# Redesigning an antibody against a bacterial ABM domain-containing protein

Target sequence: MILAFIKMNVRPEKRKELLQTFQSIVPQMRTEKGCVDSQFYQNAEDENDVFLVEKWETQKTLDDHLLSHRFKVLMGAVSLLSRPPEITIHTVSQSSGLEPGIPTTQVGIQDLSI

Starting antibody Fv, numbered sequentially along each chain: VH: QVQLVQSGAEVKKPGSSVKVSCKASGGSFIYISYSWVRQAPGQGLEWMGWIFLVDGKTNYAQKFQGRVIITADESSNTAYMELNSLKSEDTAVYYCAKKPIFPVIVGGKRQNDDRFIWGQGTMVTVSS VL: DIVLTQTPLSLPVSLGDQASISCRSSQSLLDSDGETYLHWYLQKPGQSPKLLIYKVSNRASGVPDRFSGSGSGTDFTLKISRVEAEDLGVYFCSQDRWMGPITFGAGTKLELK

Folding the sequences together gives this model.
């Protein structure tokens, strides 16, 4: 599984326009082949910090997305930002959920019964 | 390796226009900014403008506002700079330079945080 | 617009000398992301500029460790610990803050005495 984090800081006078763009595009991204999930978030401590979190089944599905028209439209919003967007890509070899009440310091990776 | 190859030298008359091309070999063309910079003989570097290819947004130096047009053609991976109403003081080497619009971080390392990659330059001579 | 002022404009040296070039900005180059977008280039005769140092102190790939950059805010310095013949040419500082104009210093010619 591949995680892509896109960090953005929007110019205050352009914040409404950026949020409206993401509200329009992000639901459509969830319909793309290999998209596990896509959500955007606003930092509670700084309303101009916006995060797009994307989950993709494989590197190939992420690569196809990065070349897509929809991603080009999304990145067309870069002129609304106060600084360059930052994209961080993580390859996840394992992913585990936690049961309520299980201490995280006692959870081993290799034998998580969920 | 990404390279920028510019069009050949040109000799122009005052009052005419020049259009210089800059072709990128390899890499993503779309997620790039291109800048045009000139250098008159024996002088320093003078920024003319840039274009963000993803949205086509341009920014022109005030000195060239109204005379310079920066464009790009995605299908040919080529950026262009057109300078109108040429004068003898426009005699210079014209450079294109590119950089990625945004950094990408993979495994905690920045992948494309290098600054400008420059073309070889194009000599434009304006003489009567 | 941000103005970059380089000193000296001409720096005569002997090979093996230490060289120091100053770049002063008319306003702080610290951007809102906490980065400082001040860069150094070397241009040899008949060549395009070549990146030496990016973001104040980071050496570009293939640049020898005798080159170092330092500074903050408005005042920046490029140092060459031992000048070699291949280091001769014109040095430029440059800034490229997000969405703004790009500016260059006037250049410093490093030349033999």
């Amino acid at each position: 599984m591949i995680l892509a984090f896109i960090k953005m800081n929007v110019r205050p006078e352009k914040r409404k326009e950026l949020l409206q763009t993401f509200q329009s595009i992000v639901p459509q991204m969830r319909t793309e082949k290999g998209c596990v999930d896509s959500q955007f978030y606003q930092n509670a401590e700084d309303e101009n910090d916006v995060f797009l979190v994307e989950k993709w089944e494989t590197q190939k599905t992420l690569d196809d997305h990065l070349l897509s028209h929809r991603f080009k439209v999304l990145m067309g919003a870069v002129s609304l930002l106060s600084r360059p967007p930052e994209i961080t890509i993580h390859t996840v070899s394992q992913s585990s959920g936690l049961e309520p009440g299980i201490p995280t310091t006692q959870v081993g990776i290799q034998d998580l019964s969920i | 390796q990404v390279q920028l190859v510019q069009s050949g030298a040109e000799v122009k008359k005052p009052g005419s226009s020049v259009k210089v091309s800059c072709k990128a070999s390899g890499g993503s063309f779309i997620y790039i900014s291109y800048s045009w910079v000139r250098q008159a003989p024996g002088q320093g570097l003078e920024w003319m403008g840039w274009i963000f290819l993803v949205d086509g947004k341009t920014n022109y130096a005030q000195k060239f506002q109204g005379r310079v047009i920066i464009t790009a053609d995605e299908s040919s991976n080529t950026a262009y700079m057109e300078l109108n109403s040429l004068k003898s003081e426009d005699t210079a080497v014209y450079y294109c330079a590119k950089k990625p619009i945004f950094p990408v971080i993979v495994g905690g390392k920045r992948q494309n945080d290098d600054r400008f990659i420059w073309g070889q330059g194009t000599m434009v001579t304006v003489s009567s | 617009d941000i103005v970059l002022t380089q000193t000296p404009l001409s720096l005569p040296v002997s090979l093996g000398d230490q060289a120091s070039i100053s770049c002063r900005s008319s306003q702080s180059l610290l951007d809102s992301d906490g980065e400082t977008y001040l860069h150094w280039y070397l241009q040899k005769p008949g060549q395009s500029p070549k990146l030496l140092i990016y973001k104040v102190s980071n050496r570009a790939s293939g640049v020898p460790d005798r080159f170092s950059g330092s500074g903050s805010g408005t005042d920046f310095t490029l140092k060459i610990s031992r000048v070699e013949a291949e280091d001769l040419g014109v040095y430029f500082c440059s800034q490229d803050r997000w969405m703004g104009p790009i500016t260059f210093g006037a250049g410093t010619k490093l030349e033999l005495k």

Every structure and effect here is computed rather than measured, with outcomes drawn from comparing predicted interfaces.

1. Q: Is heavy P103->K likely to be harmful to binding? A: No, it is likely beneficial. In CDR-H3, P103 rests against target E86 and forms a backbone hydrogen bond with target I87. Lysine keeps both and adds a backbone bond to target P85, while heavy Y31 and I101 gain packing on target K72 and V78. Proline has no backbone NH to donate, so the gain plausibly comes from freeing that group to pair with the target's strand. This candidate becomes the baseline.

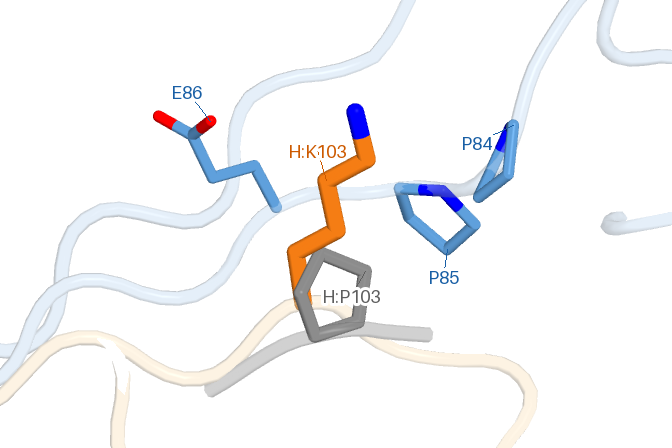
Heavy P103->K beside target P84, P85 and E86, with the old side chain gray, the new one orange and target residues blue. Only one of the repeated predictions is pictured each time, with dashes for its possible hydrogen bonds; a bond that most other predictions lack is treated as absent in the text.

2. Q: What happens to predicted binding if we go with heavy Y31->A? A: It gets weaker. This CDR-H1 tyrosine lies against the target's helical residues F71, K72 and M75 and hydrogen-bonds to the backbone of L66. Alanine makes no lasting contact, and heavy F52 also loses target V78. A methyl group seems too short to cover this largely nonpolar patch, and Y31 stays.

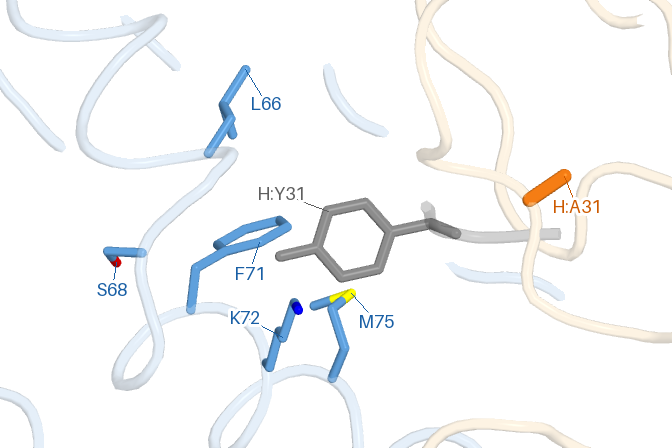
Heavy Y31->A with target L66, S68, F71, K72 and M75.

3. Q: Is the heavy Y31->E variant predicted to bind the target worse? A: Yes, worse. Glutamate could in principle pair with target K72, but it forms no steady contact, and heavy V54 loses target G76. Extra length and charge apparently do not replace the ring's packing and hydrogen bond. The baseline stands.

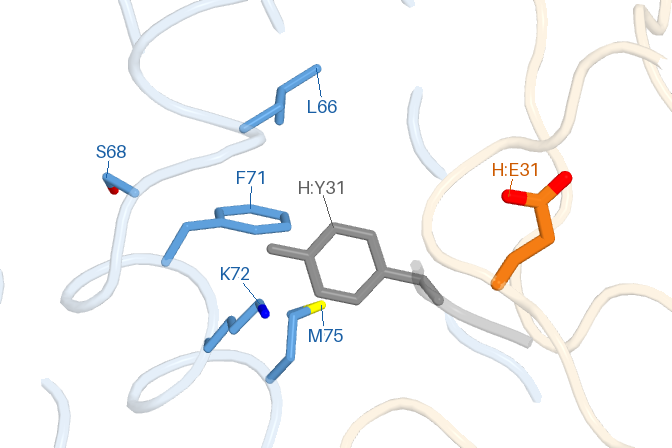
Heavy Y31->E with target L66, S68, F71, K72 and M75.

4. Q: Is heavy K103->V/light D33->Q likely to harm binding? A: No, it is likely neutral. Valine keeps both backbone bonds at 103, suggesting that the main chain matters more there than the charge. In CDR-L1, glutamine touches target R83 as aspartate did and also reaches target N9. Light D31 gains a salt bridge to R83, while light W98 shifts a hydrogen bond and loses target P85. Neither replacement is kept.

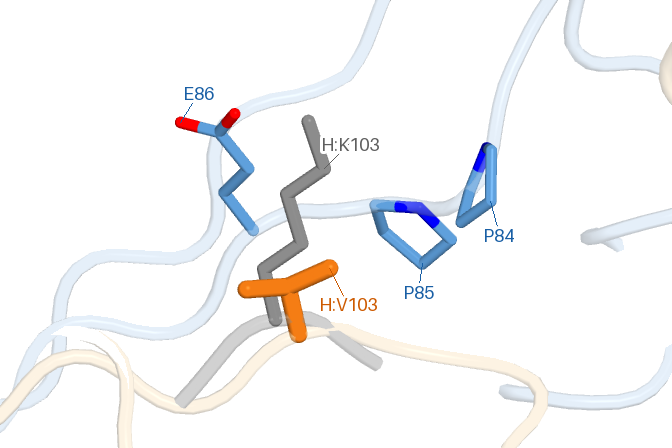
Heavy K103->V near target P84, P85 and E86.

5. Q: What should happen to binding with heavy I101->L? A: The prediction is roughly unchanged. Isoleucine in CDR-H3 packs against target V78, whereas leucine only grazes target P84 and P85. Heavy V54 also loses target M75 and G76. The contacts do not explain why these losses cost so little. I101 stays.

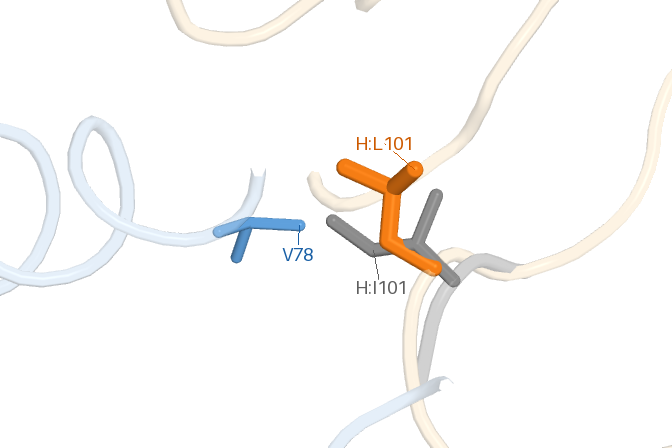
Heavy I101->L beside target V78.

6. Q: Do we expect heavy D55->V/light Y37->D to bind worse? A: No, about equally. In CDR-H2, valine settles against target G76, which aspartate only brushed. Light 37 gives up a faint contact with target P84, and light D33 gains a salt bridge to target R83. Heavy V54 and I101 lose their packing on the helix, so gains and losses may cancel. The baseline is unchanged.

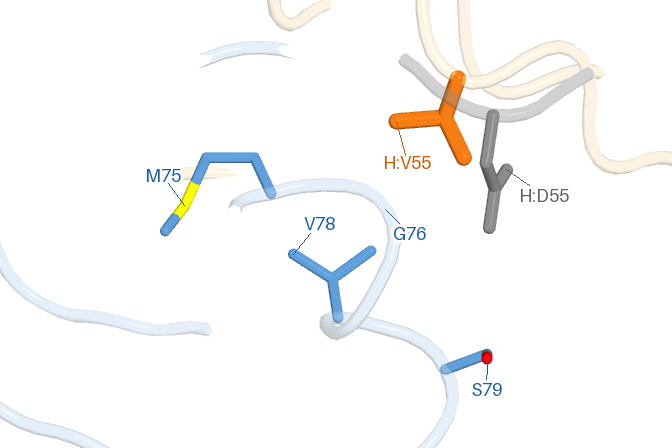
Heavy D55->V with target M75, G76, V78 and S79.

7. Q: Is heavy G107->N likely to hurt binding? A: No, it is predicted to help greatly. Glycine in CDR-H3 hardly meets target I89. Asparagine forms a backbone bond with I89 and hydrogen-bonds to both the backbone and side chain of target T91, while heavy K103 gains target P84. The loop now pairs farther along the target's strand, probably helped by a polar amide and a less flexible backbone. N107 joins the baseline.

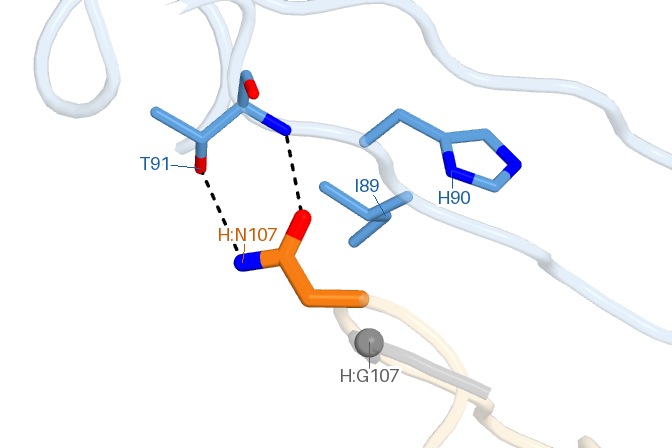
Heavy G107->N along target I89, H90 and T91.

8. Q: What happens to modelled binding with light M99->G? A: It weakens. This CDR-L3 methionine packs against target S79, and glycine has no side chain to take its place. Light W98 also loses target P85, and heavy K103 loses P84. Methionine may both cover the helix and steady its neighbours, so M99 stays.

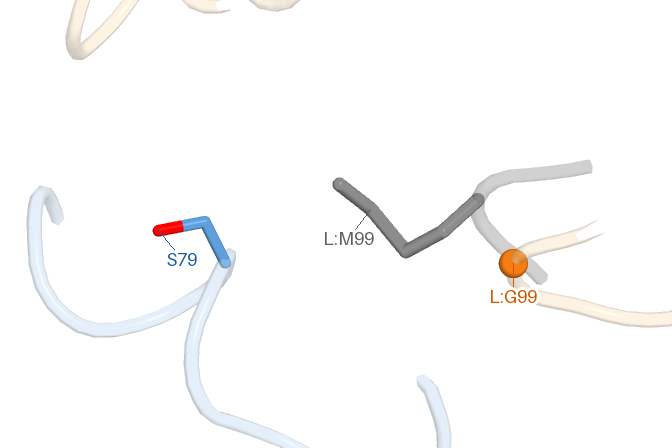
Light M99->G beside target S79.

9. Q: Is heavy L53->F/light D33->E predicted to bind worse? A: No, about the same. In CDR-H2, leucine only skims target K72, and phenylalanine finds no stable contact. Glutamate keeps the packing on target R83 and adds a salt bridge to it, but also approaches target E86. Repulsion between these acids may offset the attraction. Neither replacement is carried forward.

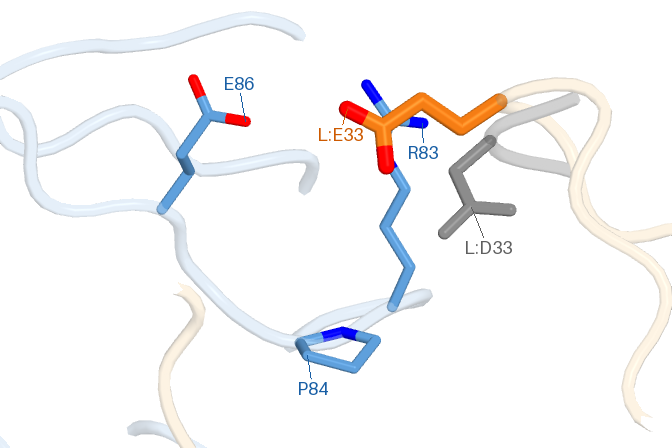
Light D33->E with target R83, P84 and E86.

10. Q: Is heavy Y31->N/V54->I likely to be harmful to binding? A: No, it is likely neutral. Asparagine loses all of tyrosine's steady contacts. In CDR-H2, isoleucine keeps target M75 but loses valine's contacts with K72 and G76. Heavy I30 picks up target F71 as heavy F102 lets it go. The contacts do not explain the tolerance, although the second replacement or the stronger baseline might cushion the loss of the ring. Y31 and V54 remain.

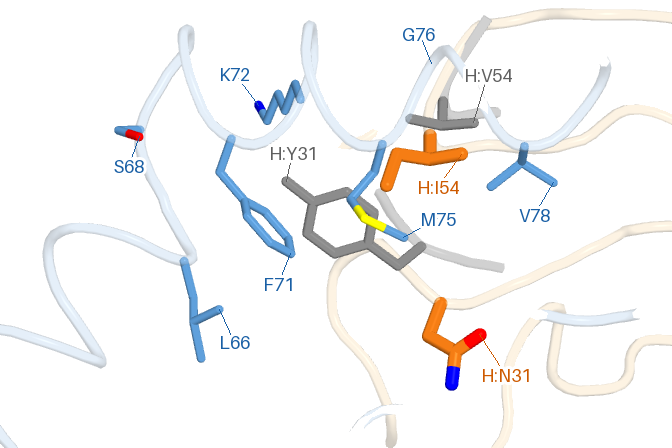
Heavy Y31->N/V54->I with target L66, S68, F71, K72, M75, G76 and V78.

11. Q: What is expected of binding if we go with heavy V104->L/I105->Y? A: It improves. Valine barely reaches target I87, while the longer leucine packs against both I87 and I89. Tyrosine keeps isoleucine's backbone bonds to those residues and its packing on target T88, though not on E86. Fuller coverage of the nonpolar strand residues is a plausible cause, but neither replacement is tested alone. Both enter the baseline.

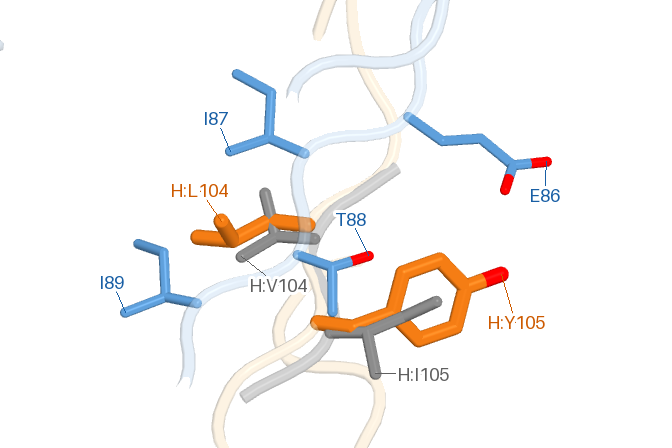
Heavy V104->L/I105->Y along target E86, I87, T88 and I89.

12. Q: Is the heavy D55->N/light D33->G variant predicted to bind worse? A: No, better. Asparagine packs against target G76 and hydrogen-bonds to its backbone, plausibly because an amide can donate where a carboxylate cannot. Glycine largely withdraws from target R83, and light D31 packs there instead. Light S32 trades its backbone bond with R83 for a bond to target S82, and light W98 moves its bond from target L81 to V78. The credit cannot be divided, and both replacements are kept.

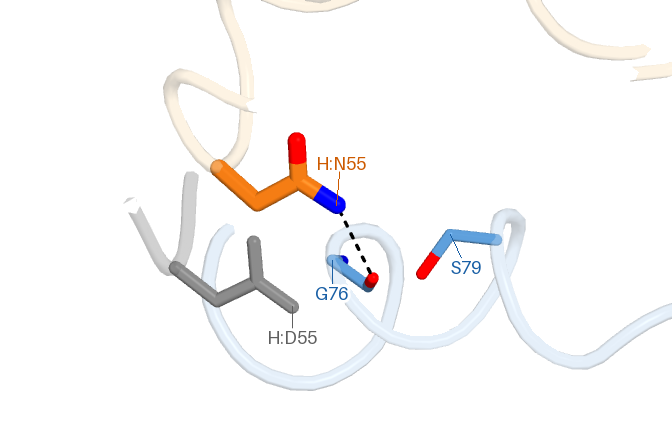
Heavy D55->N beside target G76 and S79.

13. Q: Is heavy K103->R/D113->Y likely to damage binding? A: No, it is likely neutral. Arginine repeats lysine's backbone bonds to target P85 and I87 and its packing on E86, again pointing to the main chain. Position 113, also in CDR-H3, has no steady target contact with either residue. The baseline holds.

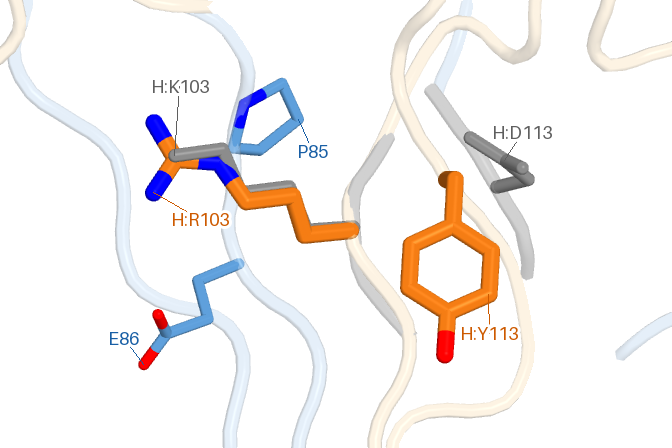
Heavy K103->R/D113->Y, with target P85 and E86.

14. Q: What happens to predicted binding with heavy N55->T? A: Nothing really; it is roughly unchanged. Threonine loses the hydrogen bond to target G76 and only brushes the helix, and heavy I30 and V54 lose packing too. These losses leave the result unexplained, but they caution against treating asparagine's bond as essential. N55 stays.

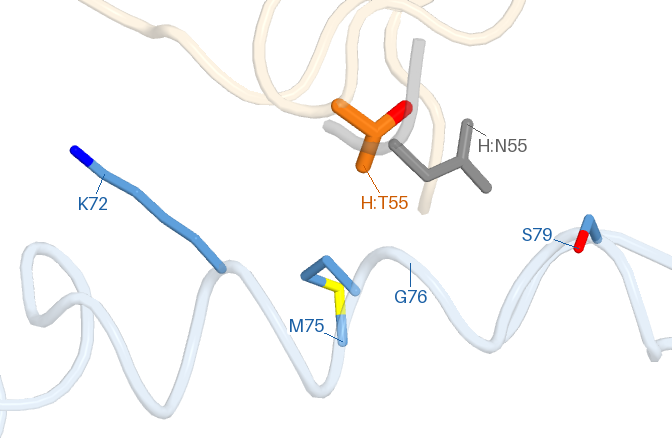
Heavy N55->T with target K72, M75, G76 and S79.

The best design is candidate 12, which carries heavy D55->N/P103->K/V104->L/I105->Y/G107->N and light D33->G. Its interface is modelled with confidence, and it is predicted to bind far better than the start.

Final sequence: VH: QVQLVQSGAEVKKPGSSVKVSCKASGGSFIYISYSWVRQAPGQGLEWMGWIFLVNGKTNYAQKFQGRVIITADESSNTAYMELNSLKSEDTAVYYCAKKPIFKLYVNGKRQNDDRFIWGQGTMVTVSS VL: DIVLTQTPLSLPVSLGDQASISCRSSQSLLDSGGETYLHWYLQKPGQSPKLLIYKVSNRASGVPDRFSGSGSGTDFTLKISRVEAEDLGVYFCSQDRWMGPITFGAGTKLELK

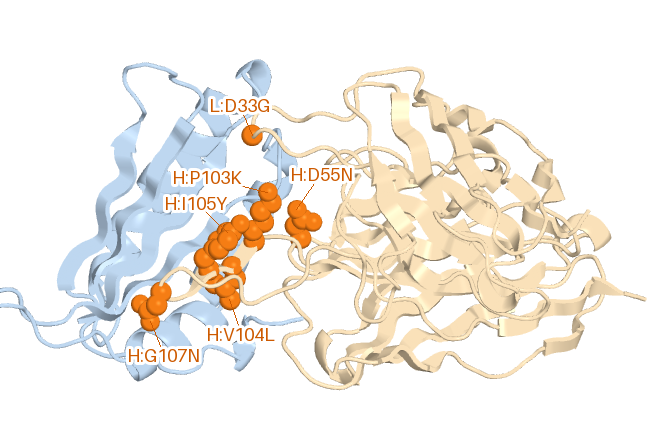
The final complex, with the target pale blue, the antibody pale orange and the side chains that differ from the start as orange spheres.

So what does this target want? The predictions chiefly favor a CDR-H3 that pairs its backbone with target P85, I87 and I89 and reaches T91. Heavy 103 appears to need a free backbone NH, with lysine, valine and arginine all serving. Asparagine at heavy 107 gives the largest predicted gain, and leucine with tyrosine at 104 and 105 adds more.

Over the target's helical surface, the models favor bulky nonpolar or aromatic side chains: heavy Y31 on F71, K72 and M75, and light M99 on S79. Heavy F102 and light W98 also pack against the target throughout, though neither is varied. Heavy N55 and light G33 are favored as a pair, while candidates that add salt bridges to target R83 bring no net gain.

The predictions argue against proline at heavy 103, glycine at heavy 107 or light 99, and alanine or glutamate at heavy 31, although asparagine there is tolerated alongside heavy I54.